The starting design is a nanobody that sits against CoA pyrophosphatase from Thermotogae, with its CDR3 running alongside one of the target's strands.

Target sequence: MKAAVLVPLVKLLGEPYLLLTRRSRHLRTHPAQVSFPGGHIEPGETSLEAALREAREEIGITREQLQFITELSTSITVTTGIAVKPFLGMISRPVFRVNRQEVEDLILVSLKSIVAQRPEEILMPSGRTTIKYRFDGLVIWGATARIIESATEEIVQIVKDRA

Starting nanobody: EVQLVESGGGLVQPGGSLRLSCAASGFTYSSDNDYWVRQAPGKGLEWVSEINADDGTTKYPDSVKGRFTISRDNAKNTLYLQMNSLRPEDTAVYYCAKVMIVSPDIYKYYRGQGTLVTVSS

Modelled complex:
Amino acid sequence: MKAAVLVPLVKLLGEPYLLLTRRSRHLRTHPAQVSFPGGHIEPGETSLEAALREAREEIGITREQLQFITELSTSITVTTGIAVKPFLGMISRPVFRVNRQEVEDLILVSLKSIVAQRPEEILMPSGRTTIKYRFDGLVIWGATARIIESATEEIVQIVKDRA
Amino acid sequence: EVQLVESGGGLVQPGGSLRLSCAASGFTYSSDNDYWVRQAPGKGLEWVSEINADDGTTKYPDSVKGRFTISRDNAKNTLYLQMNSLRPEDTAVYYCAKVMIVSPDIYKYYRGQGTLVTVSS
């Protein structure tokens, strides 16, 4: 089973931010968990198509708002072993429609603050490791944190090259 | 709780004017950028204006440039959209949207419930 996510990059006052969703508190699985927009890849769908479909369904992003930049390295979820394919894209205008059945909040986290933090490494009972980013009022962990950690250097370079 | 409440919508004839307001309350921190977006019947959301909270720079799509003006009154914590030379295609629900800092490293996106503008004879 495979999943795909969109990693949306938004500029605020010339500084780059990553856009994440907080899952609705009413969902049965992973309530209030923070992640990138995305979900399982459906039959007949590419991973990019799945990321874009899920982003449209969850937060109303259209292809016209999105400048696709690149595919990022695949990450494996710690608890379920699912391969997650992330795609980096730039959002030109924050024109969103939140699907409140699935998403409680849209959250933007500064790239500068991510770069400045050394994520906490956590050893799971299984013997596998995961990582955690912690901000005031926000915790990012698991596959989402791994995607951020593995992609941060590349994202920073892309932002510099496109400035 | 951050709350955004739009007002000033209504029925207006083509060529007329309206001024929309967005009253904001419940802030812990200041906003970074403010926006007006609209949704015409049967269509998706469309960006119609943007104002930078720090330097006051404004931006507009060609469809409304020269007719619409976004502004802020920081003392009243209110965002405005002055709409002149209105056309039937401007008929839409208009929403204000704000990207607001909620902690030093974290912003949240908020959008109001909207106000209806109908441009018709």
């Amino acid at each position: 089973m495979k999943a795909a996510v969109l990693v949306p990059l938004v500029k605020l006052l010339g500084e780059p931010y990553l856009l994440l969703t907080r899952r609705s508190r009413h969902l049965r699985t992973h309530p209030a968990q923070v992640s990138f927009p995305g979900g399982h890849i459906e039959p007949g769908e590419t991973s990019l198509e799945a990321a874009l479909r899920e982003a449209r369904e969850e937060i109303g992003i259209t292809r016209e708002q999105l400048q696709f930049i690149t595919e990022l390295s695949t990450s494996i979820t710690v608890t379920t072993g699912i391969a997650v394919k992330p795609f980096l894209g730039m959002i030109s205008r924050p024109v969103f429609r939140v699907n409140r059945q699935e998403v409680e909040d849209l959250i933007l986290v500064s790239l500068k603050s991510i770069v400045a933090q050394r994520p906490e490494e956590i050893l799971m009972p299984s013997g596998r490791t995961t990582i955690k980013y912690r901000f005031d009022g926000l915790v990012i962990w698991g596959a989402t944190a791994r995607i951020i950690e593995s992609a941060t250097e590349e994202i920073v370079q892309i932002v510099k090259d496109r400035a | 709780e951050v709350q955004l409440v739009e007002s000033g919508g209504g029925l207006v004839q083509p060529g007329g004017s309206l001024r929309l307001s967005c009253a904001a309350s419940g802030f812990t921190y200041s906003s970074d950028n403010d926006y007006w977006v609209r949704q015409a019947p049967g269509k998706g959301l469309e960006w119609v204006s943007e104002i930078n909270a720090d330097d006051g720079t404004t931006k507009y799509p060609d469809s409304v440039k020269g007719r619409f003006t976004i502004s802020r009154d920081n003392a009243k914590n209110t965002l405005y959209l002055q709409m002149n030379s209105l056309r039937p295609e401007d008929t839409a629900v208009y929403y204000c949207a704000k990207v607001m800092i909620v902690s030093p490293d974290i912003y949240k996106y908020y959008r109001g419930q909207g106000t209806l503008v109908t441009v018709s004879s």

All structures and binding changes here are computed predictions, not laboratory measurements. Numbering is sequential along each chain, not by an antibody scheme.

The binder's Asp105, Tyr107 and Tyr109 form backbone hydrogen bonds with the target's Ser110, Leu108 and Leu106. Its framework covers target Arg93, Val95 and Arg97, its Glu50 makes a salt bridge with Arg93, and CDR1 reaches the target's Leu13 loop. Each variant is built from and compared with the working design, the best so far.

Binder Tyr35 rests on target Pro94, Ser103 bonds to the Asp136 backbone, Asp105 bonds to Ser113, and Lys108 pairs with the target's own Asp105. Does the Y35W+S103R+D105L+K108N variant bind more tightly than the starting design? No, it is predicted to bind far less tightly. No reliable pose emerges, so the loss of polar contacts is only a possible cause.

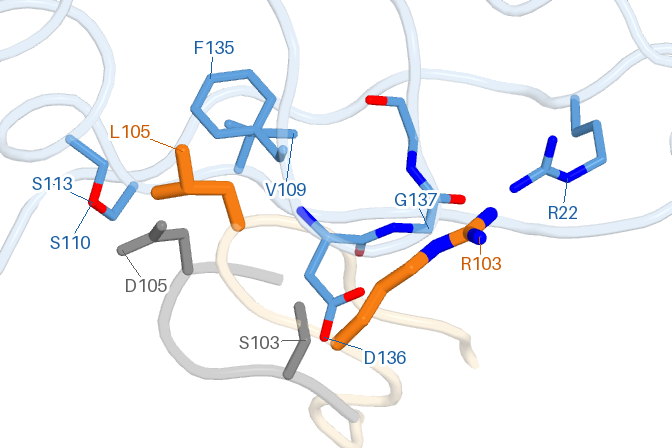
D105L+S103R laid onto the earlier pose near target Ser113 and Asp136, with old side chains gray, new ones orange and target residues blue. These views use one predicted model apiece and draw its polar contacts as dashes; the text follows the consensus of the predictions, so the two can differ.

Binder Ser103 lies against target Asp136, and Ile106 nestles among Val109, Phe135 and Leu138. Would S103Y+I106F be a gain or a loss for binding? A large predicted loss. The binder cannot be placed with confidence, though the aromatic rings may be too bulky here.

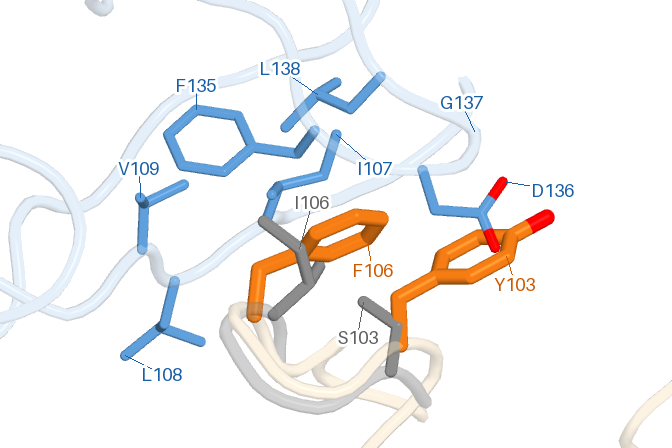
S103Y+I106F beside target Val109, Phe135, Asp136 and Leu138.

Judge D32N+I106P, which changes the binder's Asp32, against target Leu13, and the same Ile106: does binding drop? Yes, predicted binding drops steeply, leaving no trustworthy pose. Proline lacks a backbone NH and restricts the chain, so it could distort the pairing with the target's strand.

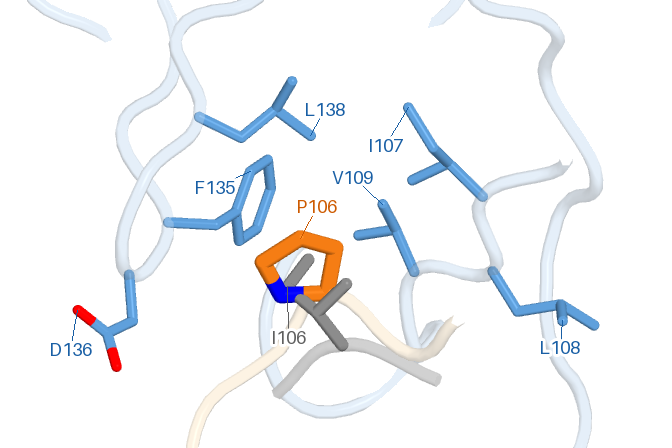
I106P near target Val109, Phe135 and Leu138.

Binder Tyr109 contacts target Pro94, Phe96 and Leu106, while Tyr35, Ser103 and Asp105 meet Pro94, Asp136 and Ser113, respectively. Does Y35W+S103R+D105F+Y109L improve recognition of the target? No, predicted recognition worsens greatly, and the pose is uncertain. Losing the tyrosine's broad packing may matter, but any of these mutations could be responsible.

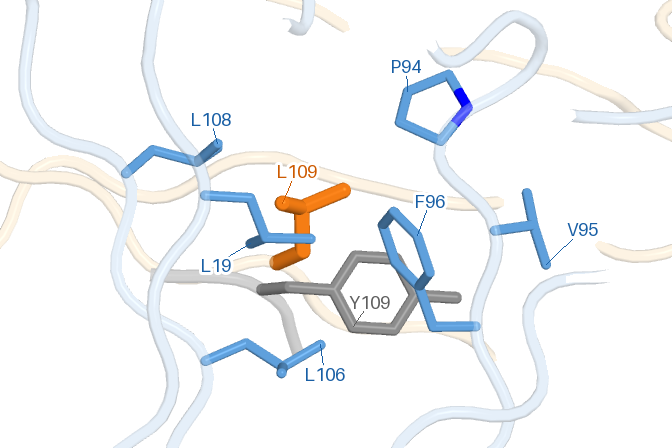
Y109L among target Pro94, Phe96 and Leu106.

In CDR2, binder Asp54 only grazes target Leu13, while in CDR3, Asp105 bonds to target Ser110 and Ser113. Does D54R+D105S bind more tightly than the working design? No, about as tightly in the prediction, so it is not kept. Arg54 now leans on Leu13, and Ser105 retains its hydrogen bonds while reaching target Phe135 and Asp136. These added contacts do not explain the flat result.

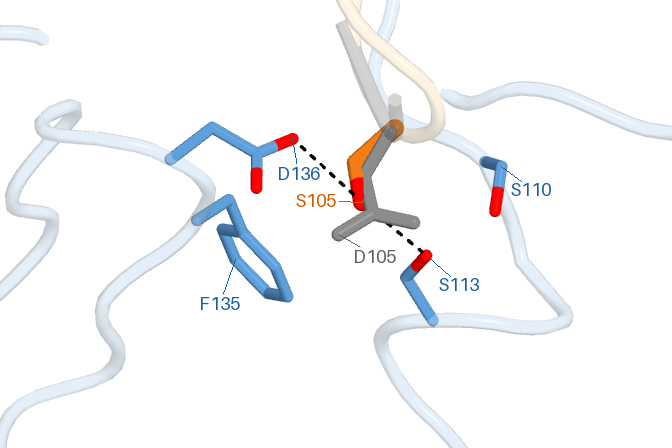
D105S with target Ser110, Ser113, Phe135 and Asp136.

Binder Asp32 and Asp54 lie by target Leu13, Tyr107 covers Leu12, Tyr17 and Leu108, and Lys108 forms its salt bridge with target Asp105. Would D32I+D54Y+Y107I+K108I be a gain or a loss? A heavy computed loss, with no dependable pose. Removing both the ring at 107 and the charge at 108 plausibly loosens CDR3's hold.

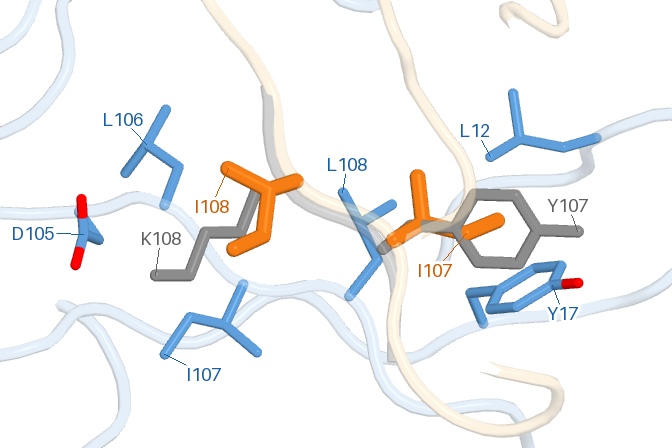
Y107I+K108I near target Leu12, Tyr17, Asp105 and Leu108.

D32S+D105G removes the binder aspartates that touch target Leu13 and Ser113. Does binding drop? No, predicted binding climbs sharply, and this becomes the working design. Ser32 has no lasting contact, and Gly105 keeps only the backbone bond to target Ser110. Binder Ile106 also loses target Leu138, and Tyr109 loses Pro94, so contacts do not explain the gain. Shedding negative charge or freeing the backbone may help.

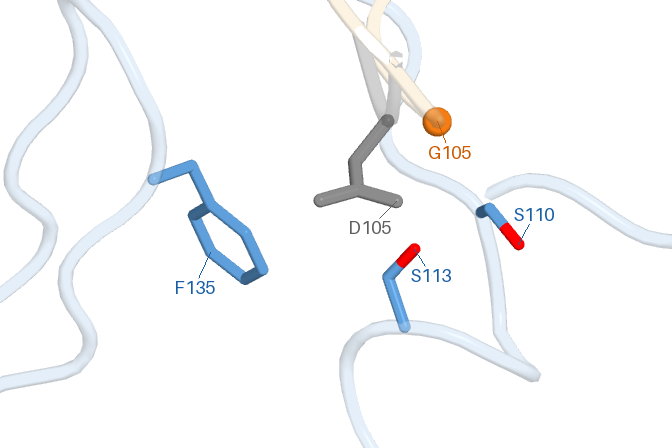
D105G beside target Ser110, Ser113 and Phe135.

Binder Asn33 brushes target Leu13, and Lys108 touches Ile107 and pairs with Asp105, though close to the target's positive Arg22. Does N33E+K108E improve recognition? No, modelled recognition worsens. Glu33 gains packing on target Leu12 and Leu13 and a bond to the latter's backbone, but Glu108 faces the like charge of target Asp105. Trading a salt bridge for repulsion probably outweighs those additions.

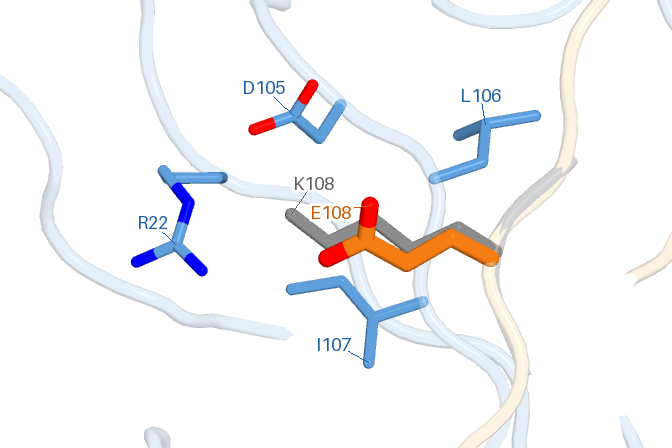
K108E near target Arg22, Asp105 and Ile107.

Binder Ser31 and Ala53 make no steady contact, Asp54 skims target Leu13, and Gly105 bonds to Ser110. Does S31N+A53G+D54R+G105S bind more tightly than the working design? No, less tightly, by the prediction. Asn31 and Arg54 engage Leu13, and Ser105 bonds to target Ser113 and Asp136. However, binder Ser103 loses its bond to the Asp136 backbone and Lys108 loses packing, suggesting an unhelpful shift in CDR3.

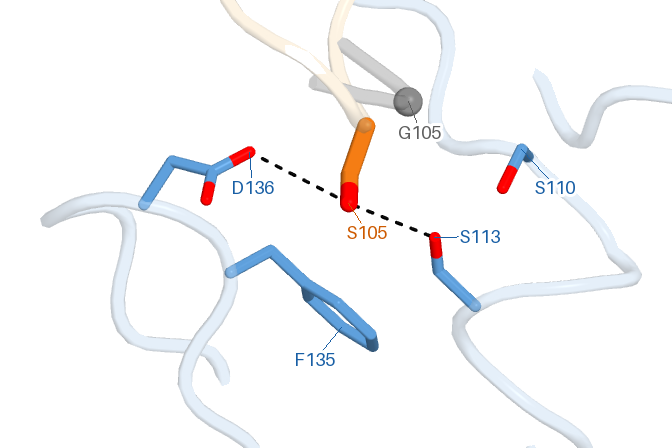
G105S with target Ser110, Ser113, Phe135 and Asp136.

Binder Tyr35 sits on target Pro94, and Ser103 hydrogen-bonds to the backbone of Asp136. Would Y35F+S103M be a gain or a loss? A predicted loss. Both new side chains still pack against their partners, but methionine cannot replace serine's hydrogen bond. That is the likelier cause, although the tyrosine's hydroxyl disappears too.

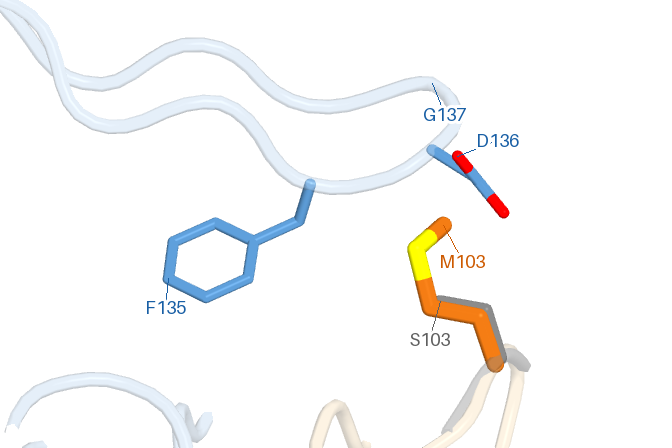
S103M beside target Phe135, Asp136 and Gly137.

Judge V99F+G105S, where binder Val99 touches target Leu12 and Pro94 and Gly105 pairs with Ser110: does binding drop? No, computed binding holds roughly steady, and the working design stays. Phe99 extends to target Phe96 and Leu108, and Ser105 bonds to Ser113 and Asp136. Meanwhile binder Ile106 stops packing against target Val109, and Tyr107 against Leu108, so gains and losses may cancel.

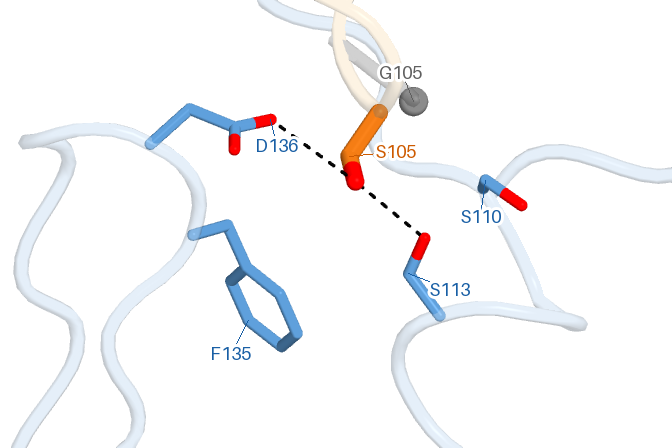
G105S near target Ser110, Ser113 and Asp136.

Binder Asn33 scarcely reaches target Leu13, and Val99 lies against Leu12 and Pro94. Does N33L+V99I improve recognition? Yes, predicted recognition improves, and both mutations are carried forward. Leu33 packs against both target leucines, while Ile99 keeps valine's partners. Fuller nonpolar coverage of this hydrophobic patch probably helps, though neither mutation can be credited alone.

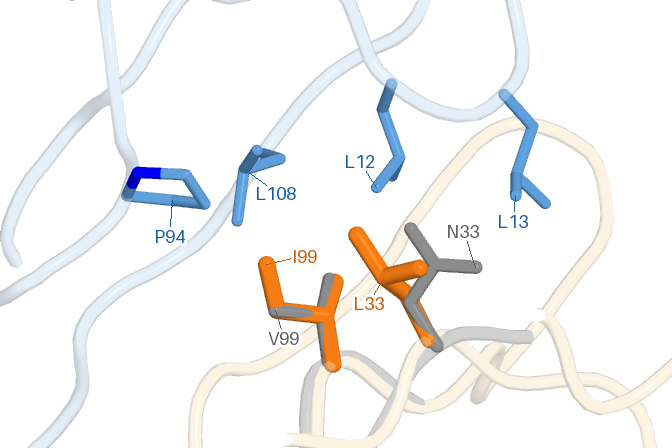
N33L+V99I among target Leu12, Leu13, Pro94 and Leu108.

Binder Ser31, Ala53 and Ile101 have no stable target contact, and Asp54 lightly touches target Leu13. Does S31D+A53G+D54R+I101P bind more tightly than the working design? Yes, it is predicted to, and it becomes the working design. Arg54 lies against Leu13 and bonds to its backbone, Asp31 and Gly53 graze it, and Pro101 makes no steady contact. Since D54R also appeared in variants that did not improve, the gain may depend on its companions, perhaps through proline stiffening CDR3.

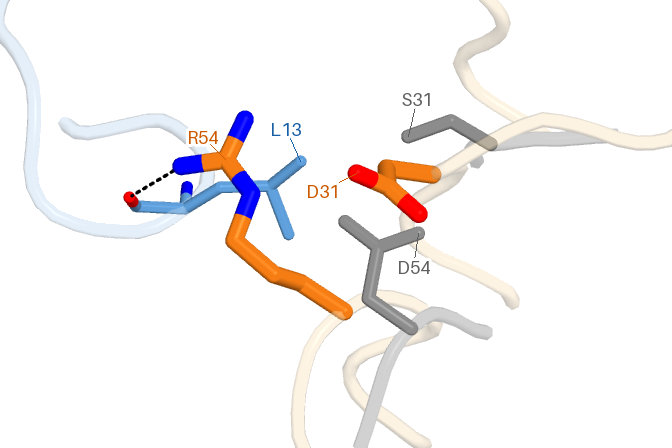
S31D+D54R around target Leu13.

Binder Asp31 just brushes target Leu13, while Tyr107 spans Leu12, Leu13 and Tyr17. Would D31F+Y107I be a gain or a loss? A large modelled loss. Phe31 meets Leu13, and Ile107 contacts target Tyr17 and Leu108 with its backbone bond intact, but misses Leu12 and Leu13. Binder Asn52, Arg54 and Ile99 also lose packing, suggesting that the tyrosine ring organizes this cluster.

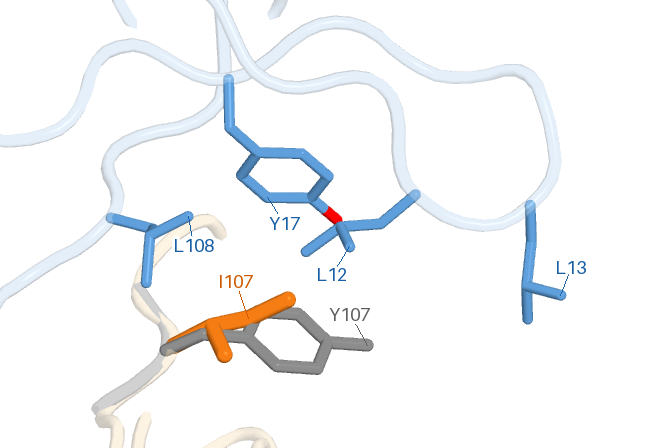
Y107I among target Leu12, Leu13, Tyr17 and Leu108.

Binder Leu33 covers target Leu12 and Leu13, and Ile106 contacts Val109 and Phe135. Does binding drop with L33Y+I106V? Yes, it is predicted to drop. Tyr33 keeps only Leu12, Val106 exchanges Val109 for target Leu138, and binder Tyr107 loses Leu13. A bulkier residue at 33 and a shorter one at 106 may each fit less well.

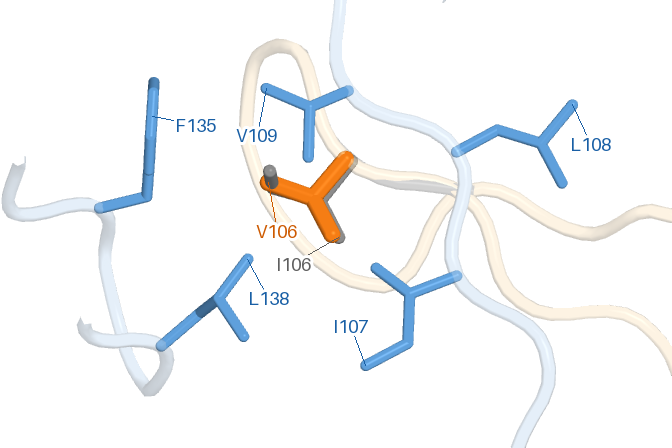
I106V near target Val109, Phe135 and Leu138.

Binder Leu33 and Ile106 occupy those same hydrophobic patches, Lys59 sits near the like-charged target Arg93, and Gly105 bonds to Ser110. Does L33T+K59T+G105D+I106D improve recognition? No, predicted recognition is far worse. Thr59 removes the charge conflict and Asp105 regains target Ser113, but Thr33 hardly reaches Leu12 or Leu13, and Asp106 lies against target Val109 and Leu138. Placing a charge on that nonpolar surface is probably costly.

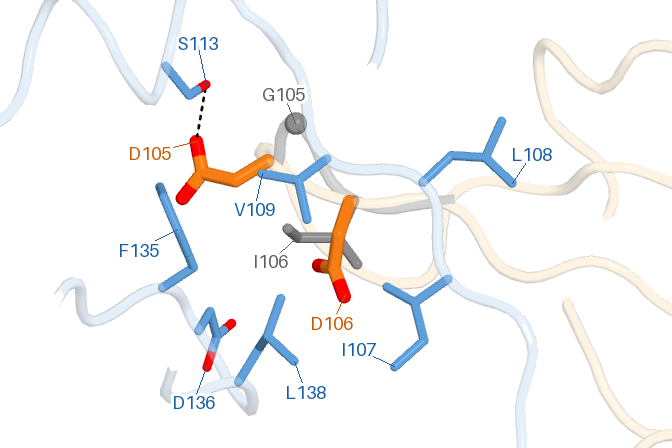
G105D+I106D beside target Val109, Ser113, Phe135 and Leu138.

The best design overall carries S31D+D32S+N33L+A53G+D54R+V99I+I101P+D105G. It has a confidently modelled interface and is predicted to bind far better than the start.

Its sequence: EVQLVESGGGLVQPGGSLRLSCAASGFTYSDSLDYWVRQAPGKGLEWVSEINGRDGTTKYPDSVKGRFTISRDNAKNTLYLQMNSLRPEDTAVYYCAKIMPVSPGIYKYYRGQGTLVTVSS

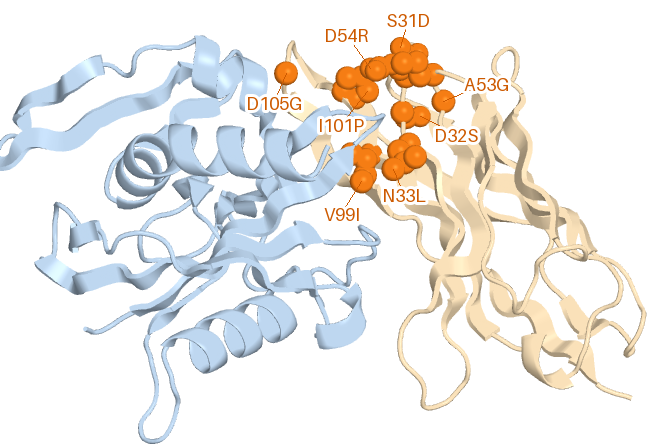
The whole final complex, with the target pale blue, the binder pale orange and side chains that differ from the start as orange spheres.

For this target, the predictions favor a CDR3 whose backbone at 105, 107 and 109 pairs with target Ser110, Leu108 and Leu106. Along it they prefer a small hydrogen-bonding serine at 103, glycine at 105, isoleucine at 106 against target Val109 and Phe135, tyrosines at 107 and 109, and lysine at 108 opposite target Asp105. Around target Leu12 and Leu13, they favor aliphatic side chains at binder 33 and 99, with Arg54 reaching the loop's backbone. The framework packing and the binder's Glu50 salt bridge persist but are never varied.

The predictions disfavor variants with bulk at 103, replacements for Ile106, loss of either CDR3 tyrosine at 107 or 109, or an acid at 108. Because the mutations come in groups, these preferences remain inferences, and extra contacts alone do not ensure better predicted binding.